Antibody Fv mutations at a helical site on a BlaI/MecI/CopY family regulator

The site on this target, a BlaI/MecI/CopY family transcriptional regulator from Haliscomenobacter sp., mixes positive charges, small hydroxyl groups and hydrophobic side chains on a mostly helical surface. A binder has to cover the hydrophobic parts while compensating the polar ones for the water they lose. All structures and outcomes here come from computational prediction, and none has been measured in an assay.

Target sequence: MKNLPSPHNEGSTPTKSELEILHVLWQFGPSTVRTVNERLNEQREVNYSSTLKLMQLMEIKGLLQRDTNDRSHVYRPAENPEKVQTQVVNGLRDLAFGGSTSRLVMRALGDGSATPDELEEIKRLIEKMQKKG

Starting Fv: VH: DVQLQESGPSLVKPSQTLSLTCSVTGDSITRDDWSWIRKFPGNRLEYMGYVLYDGIIFYNPSLKSRISITRDTSKNQYYLDLNSVTTEDTATYYCANNTDLYWGQGTLVTVSA VL: DIVLTQSPATLSVTPGNSVSLSCRASQSVDALFHWYQQKSHESPRLLIKYASIRVSGIPSRFSGSGSGTDFTLSINSVETEDFGMYFCQQAFSDPYTFGGGTKLEIK

Co-folded model of the target and the binder:
């Protein structure tokens, strides 16, 4: 069985850098390229030109939308975060966990990073899903 | 469609300033970012710098002490000044936009005594 | 600076055959990567932007692939008008850089 990611994995799943940009926009709302770049630089050094070109590519790919009337380089996400997060989780499950939701969840919970409140929240979600059947 | 045309002298003496103009038609220069690129004899290309739509500029560090890029939005033009040139600055100089990556026709500048 | 290494330096091909041109980056540039064609006495012409997106007006025999560090330009069934220089460019990190070029010539 091949453990390497497929190079033709459709490109519908955002890359790590694209997810970082989406996270900024989901958290802070529609933003200019400069504002996004400043937020990224809080965590690591990122050239302005790289952020600009990546956001332009993301618009071409349909991950971002731009204000066409203003041409101000203000961007917003094209999709809500839940849809993108589902795509990322599904991709990871298939690629790294052989399609097993339970293995993915066990690894995510097994490192001990979840708080007691989070575990209770997860427990309630599981109970709700079992009643729906 | 955006069109770009370089203009300026074809011969510059060493130690002088090389000054070029890029004239842009078909769109406003405030709507894109604009670059200067040069091609040396022997087919080596060098990205010299660019000016963003809002006026922020990047210069290639190899040229930072000698290069200046400016623009005049009322004329829809942007400019390259390269100070203290030597024969190593002999090249074909191009202007380009960053969104569509359209390049101008290019202008050969020879630095010679 | 990110170094782009193009190979081969010269590629001789009989029209009708297919070729692939390679460009390798010294570090990942994601898909912020472009291919240009330059014929004698002409300006560079953009063929493929962002690694794989063919520019409007470019024949379908041209295609690009790759991401990260390894990029390929493919020309299926080379035509006589395709001979000339091909350059890759990264647009990931300042300063943007170009490869040294591949000359495509008639065999």
């Amino acid at each position: 069985m091949k453990n390497l990611p497929s190079p033709h994995n459709e490109g519908s799943t955002p890359t790590k850098s694209e997810l970082e940009i989406l996270h900024v926009l989901w958290q802070f709302g529609p933003s200019t390229v400069r504002t996004v770049n400043e937020r990224l630089n809080e965590q690591r050094e990122v050239n302005y030109s790289s952020t600009l070109k990546l956001m332009q590519l993301m618009e071409i790919k349909g991950l971002l939308q731009r204000d066409t009337n203003d041409r101000s380089h203000v961007y917003r996400p094209a999709e809500n975060p839940e849809k993108v997060q589902t795509q990322v989780v599904n991709g990871l499950r298939d690629l790294a966990f052989g399609g097993s939701t339970s293995r993915l969840v066990m690894r995510a919970l097994g490192d001990g990073s979840a708080t007691p409140d989070e575990l209770e929240e997860i427990k309630r979600l599981i109970e709700k899903m079992q009643k729906k059947g | 469609d955006v069109q770009l045309q370089e203009s300026g002298p074809s011969l510059v003496k060493p130690s002088q300033t090389l000054s070029l103009t890029c004239s842009v038609t078909g769109d406003s220069i405030t709507r894109d970012d604009w670059s200067w690129i040069r091609k040396f004899p022997g087919n080596r290309l060098e990205y010299m710098g660019y000016v963003l739509y809002d006026g922020i500029i990047f210069y290639n560090p190899s040229l930072k002490s000698r290069i200046s890029i400016t623009r005049d939005t009322s004329k829809n033009q942007y400019y390259l000044d390269l100070n203290s040139v030597t024969t190593e600055d002999t090249a074909t100089y191009y202007c380009a936009n960053n969104t569509d990556l359209y390049w101008g026709q290019g202008t050969l500048v020879t630095v010679s005594a | 600076d990110i170094v782009l290494t193009q190979s081969p330096a010269t590629l001789s091909v009989t029209p009708g055959n297919s070729v692939s041109l390679s460009c390798r980056a010294s570090q990942s540039v994601d898909a912020l990567f472009h291919w240009y064609q330059q014929k004698s006495h002409e300006s560079p012409r953009l063929l493929i932007k962002y690694a794989s997106i063919r520019v409007s007006g470019i024949p379908s025999r041209f295609s690009g692939s790759g991401s990260g560090t390894d990029f390929t330009l493919s020309i299926n069934s080379v035509e006589t008008e395709d001979f000339g220089m091909y350059f890759c460019q990264q647009a990931f990190s300042d300063p943007y850089t170009f490869g040294g070029g591949t000359k495509l010539e008639i065999k």

HC and LC mark the antibody's heavy and light chains, and residues without a chain label belong to the target. Numbering is sequential along each chain. Each mutant is made from, and compared with, the parent sequence, meaning the best design so far.

Mutant 1. HC D33->I replaces a CDR-H1 aspartate that grazes target L52, and LC D94->N alters a CDR-L3 residue hydrogen-bonded to S49. The pair is computed to be unfavorable. The complex cannot be modelled with confidence, so the cost of removing either carboxylate is unclear.

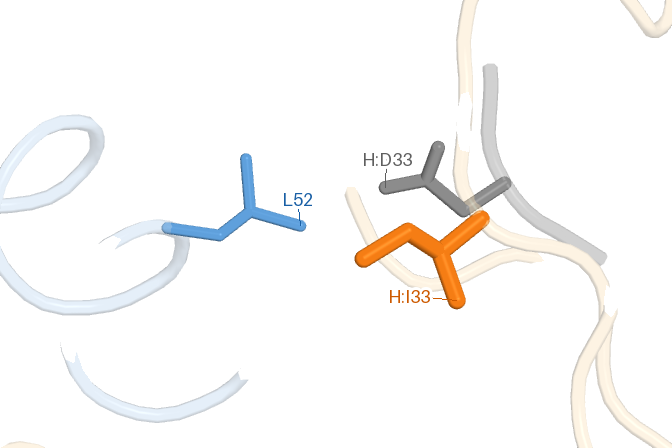
HC D33->I near target L52, with the mutant laid onto the parent's pose, the old side chain gray, the new one orange and the target blue. Dashes in these pictures mark polar contacts in a single prediction; the text follows the consensus of the predictions, so the two can differ.

Mutant 2. LC D30->E lengthens a CDR-L1 residue with no stable contact, and LC A91->D changes a CDR-L3 alanine that only brushes K53. The combination is computed to be favorable and becomes the parent sequence. LC E30 hydrogen-bonds to S17, while LC D91 packs against K53 and forms a salt bridge with it. Longer reach and charge pairing may both contribute.

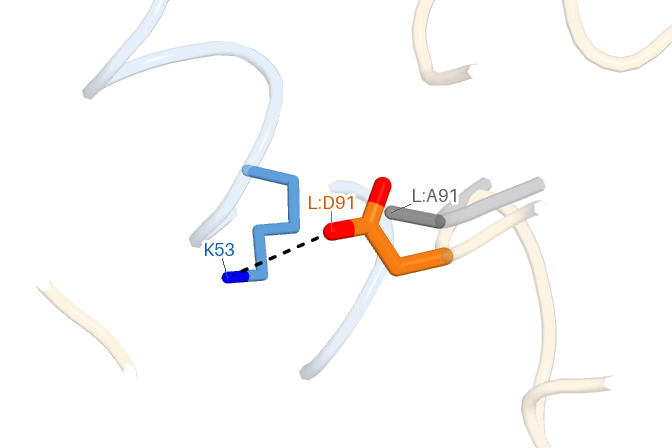
LC A91->D beside target K53.

Mutant 3. HC R31->E reverses a charge at the fringe of D70 and H73, HC T99->D changes a CDR-H3 residue lacking steady contacts, and LC F92->W enlarges a residue whose backbone hydrogen-bonds to S50. Together they are computed to be unfavorable. HC E31 gains a salt bridge with R71, HC D99 just reaches K53, and LC W92 keeps the backbone bond. These contacts do not explain the loss.

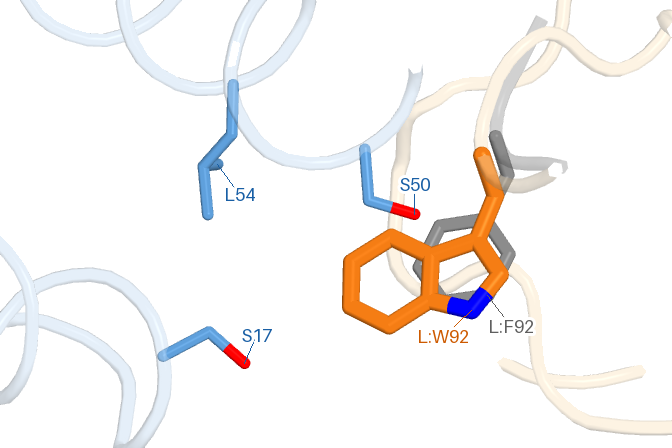
LC F92->W with target S17, S50 and L54.

Mutant 4. LC F92->N puts a small amide at the position bonded through its backbone to S50. The change is computed to be essentially neutral, and the parent sequence stays. The bond survives, as suits a contact that does not use the side chain.

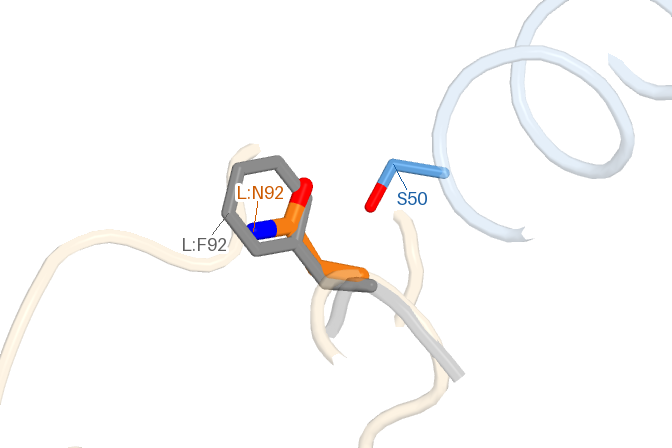
LC F92->N beside target S50.

Mutant 5. HC R31->L replaces the arginine skirting D70 and H73, HC N98->E replaces an amide hydrogen-bonded to K53 and Q56, and LC I53->K adds charge at the edge of L57 and I60. The set is computed to be strongly unfavorable, and no reliable pose emerges. Disturbed hydrogen bonds or a lysine beside hydrophobic residues could be responsible.

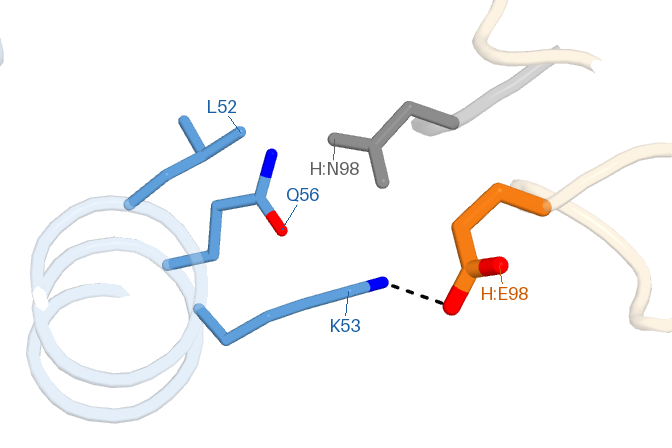
HC N98->E with target L52, K53 and Q56.

Mutant 6. HC R31->E now appears alone, at the position in light contact with D70 and H73. Its effect is computed to be negligible, and it is not kept. The glutamate only skims R71, S72 and H73, without the salt bridge of mutant 3. That mutant's loss therefore probably involves its other mutations.

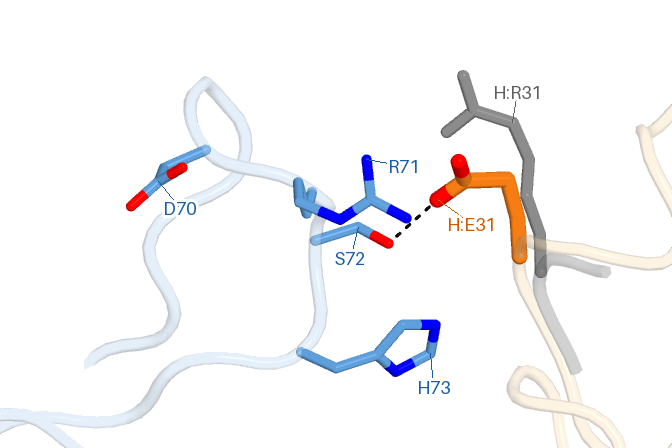
HC R31->E near target D70, R71, S72 and H73.

Mutant 7. HC T99->A trims a threonine that has no persistent target contact. This is computed to be unfavorable. Alanine makes no contact either, leaving the result unexplained, although threonine may help shape CDR-H3.

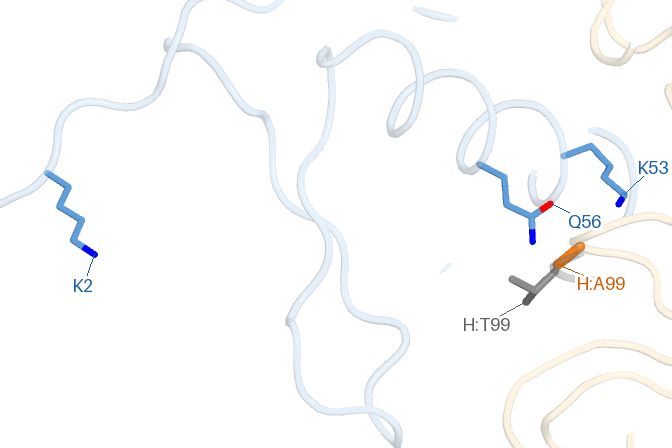
HC T99->A with target K2, K53 and Q56.

Mutant 8. LC F33->L changes a residue without stable target contacts, LC F92->W enlarges the one bonded to S50, and LC Y96->H replaces a ring packed against S49 and K53. The trio is computed to be favorable, and all three enter the parent sequence. LC L33 remains out of contact, LC W92 packs on S50 and L54 with a backbone-to-backbone bond to S50, and LC H96 hydrogen-bonds to S49. LC D94 loses its bond to S49 as the LC D91 backbone gains one, and LC Y50 now rests against K53. CDR-L3 seems to fit better, but no single mutation can be credited.

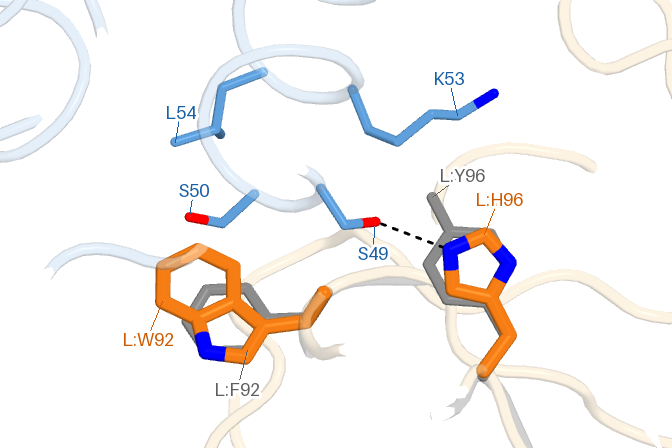
LC F92->W and LC Y96->H with target S49, S50, K53 and L54.

Mutant 9. HC D33->I, alone this time, replaces the aspartate that lightly touches target L52. The substitution is computed to be strongly unfavorable. The antibody adopts a different pose, with the isoleucine against S50. The aspartate may thus support the parent's orientation despite its scant contact, which would also fit mutant 1.

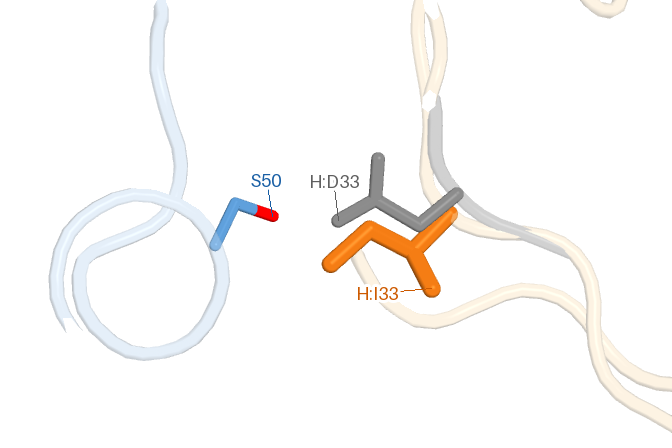
HC D33->I near target S50, with the parent laid onto the mutant's pose.

Mutant 10. LC L32->E puts a carboxylate where a CDR-L1 leucine packs against K53 and L54. The outcome is computed to be strongly unfavorable, with no dependable model of the complex. Although lysine is positive, much of its side chain is hydrocarbon, and this position probably needs nonpolar packing more than an opposite charge.

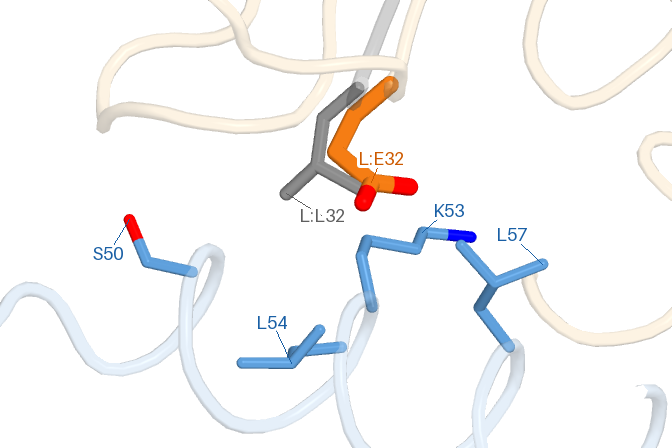
LC L32->E with target S50, K53, L54 and L57.

Mutant 11. HC L52->E replaces a CDR-H2 leucine lying against Y48, HC N98->D charges the amide bonded to K53 and Q56, and LC E30->Q neutralizes the partner of S17. Jointly they are computed to be strongly unfavorable. Yet HC E52 forms a salt bridge with R34, HC D98 forms one with K53, and the Y48, Q56 and S17 contacts persist. LC D94 regains its S49 bond, while LC D91 loses its own and LC Y50 stops packing on K53. Both basic residues already have acidic partners, so extra carboxylates may not repay the cost of burial.

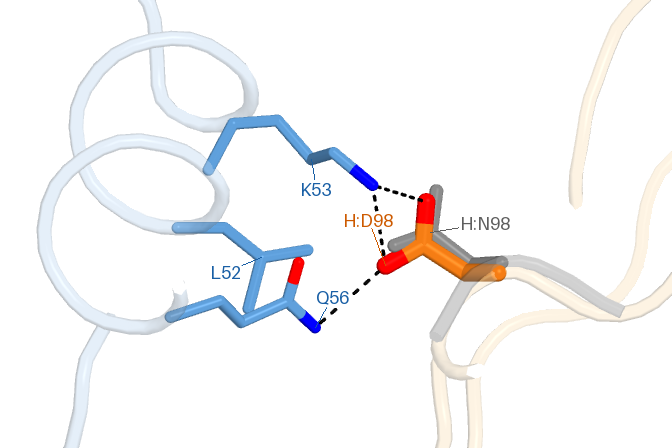
HC N98->D with target L52, K53 and Q56.

Mutant 12. LC P95->V replaces a CDR-L3 proline with no steady contact. This mutation is computed to be favorable and joins the parent sequence. Valine makes no stable contact either, but neighboring LC D94 now packs against N47 and bonds to it through the backbone, and HC T99 hydrogen-bonds to Q56. LC W92 packing on L54 and an LC S93 bond to N47 are lost. Removing proline's constraint plausibly lets the loop settle differently.

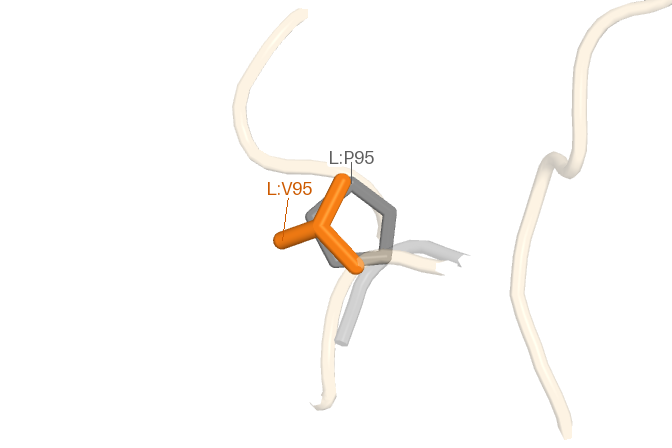
LC P95->V, with no target residue close enough to be drawn.

Mutant 13. HC D54->E lengthens the salt-bridge partner of R34, LC L32->Y enlarges the leucine against S50, K53 and L54, and LC I53->W adds bulk beside L57 and I60. The three enlargements are computed to be strongly unfavorable, and the pose becomes uncertain. Crowding is a possible cause, though its location is unknown.

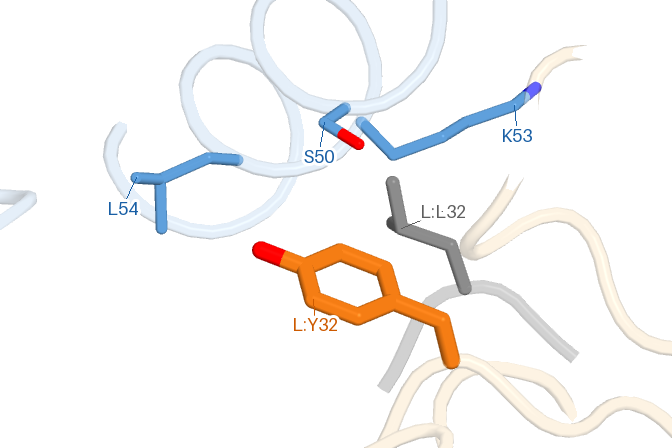
LC L32->Y with target S50, K53 and L54.

Mutant 14. HC N98->Y replaces the amide bonded to K53 and Q56, and LC E30->D shortens the residue bonded to S17. This pairing is computed to be unfavorable. The tyrosine bonds to S49 and packs on target L52 and K53, but of the former bonds only the backbone one to K53 remains. LC D30 loses the S17 bond, and LC D94 leaves N47 as the LC W92 backbone engages it. The new packing apparently fails to offset the lost contacts.

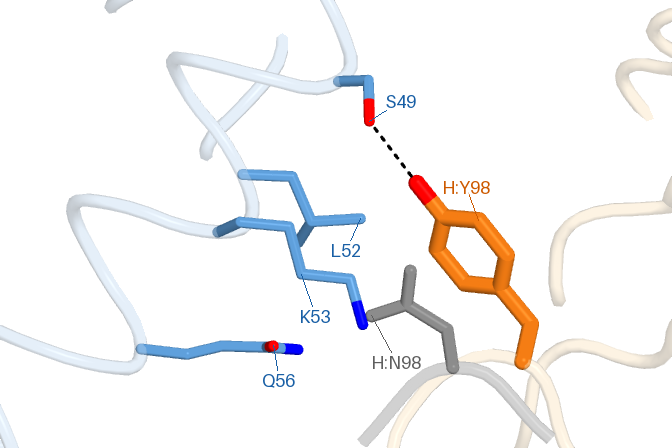
HC N98->Y with target S49, L52, K53 and Q56.

Mutant 15. LC E30->P replaces the partner of S17, and LC Y50->M replaces a CDR-L2 tyrosine that bonds to K53 and Q56 and packs on K53, L57 and I60. The double mutant is computed to be strongly unfavorable and lacks a trustworthy pose. Neither new side chain can be expected to reproduce those hydrogen bonds, and proline may also distort CDR-L1.

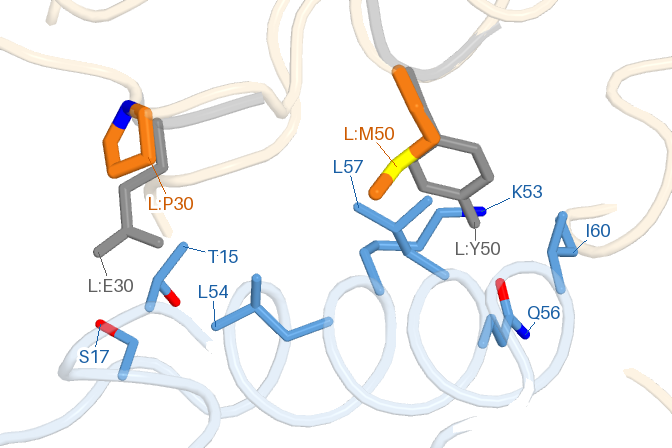
LC Y50->M and LC E30->P, laid onto the parent's pose, with target residues including S17, K53, Q56, L57 and I60.

Mutant 16. HC R31->D changes a residue now backbone-bonded to H73, LC Y50->S shrinks the tyrosine spanning K53, Q56, L57 and I60, and LC S93->H enlarges a serine grazing N47 and S49. These mutations are computed to be strongly unfavorable, and no confident placement results. Loss of the tyrosine, shared with mutant 15, is the likeliest cause, though neither mutant isolates it.

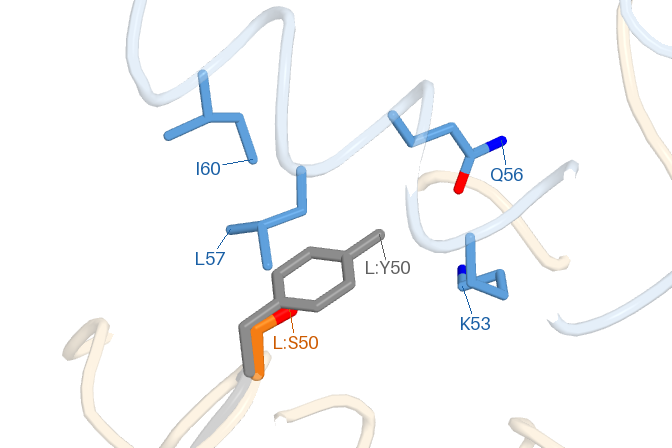
LC Y50->S, laid onto the parent's pose, with target K53, Q56, L57 and I60.

The best design is mutant 12, which carries LC D30->E, F33->L, A91->D, F92->W, P95->V and Y96->H with an unchanged HC. It is computed to be far more favorable than the starting Fv, and its interface is modelled with confidence.

Final Fv: VH: DVQLQESGPSLVKPSQTLSLTCSVTGDSITRDDWSWIRKFPGNRLEYMGYVLYDGIIFYNPSLKSRISITRDTSKNQYYLDLNSVTTEDTATYYCANNTDLYWGQGTLVTVSA VL: DIVLTQSPATLSVTPGNSVSLSCRASQSVEALLHWYQQKSHESPRLLIKYASIRVSGIPSRFSGSGSGTDFTLSINSVETEDFGMYFCQQDWSDVHTFGGGTKLEIK

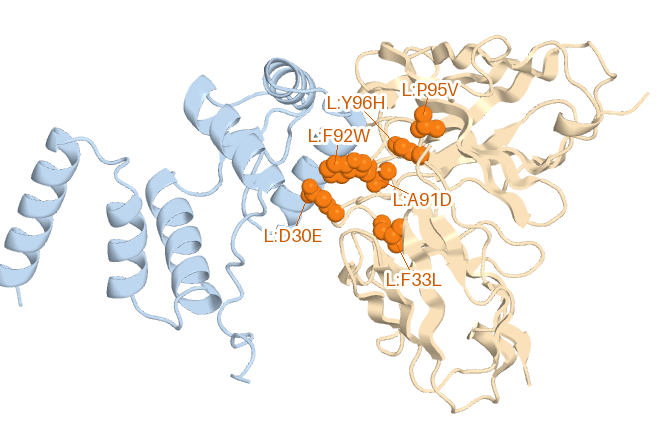
The final complex, with the target pale blue, the antibody pale orange and side chains that differ from the start as orange spheres.

The predictions favor surrounding K53 with complementary groups: a carboxylate at LC 91, a neutral amide at HC 98, leucine at LC 32, and tyrosine at LC 50, which also bonds to Q56 and covers L57 and I60. Along N47 to S50, they favor a CDR-L3 rich in backbone hydrogen bonds, with LC W92, D94 and H96 in contact and valine in place of proline at LC 95. At the margins, LC E30 reaches S17, HC D54 pairs with R34, and hydrophobic HC L52 and F58 cover Y48.

The predictions disfavor charge at LC 32, isoleucine at HC 33 and alanine at HC 99. On the weaker evidence of combined mutations, they also disfavor replacing LC Y50 or HC N98, enlarging several interface residues at once, and adding carboxylates beside basic residues that are already paired.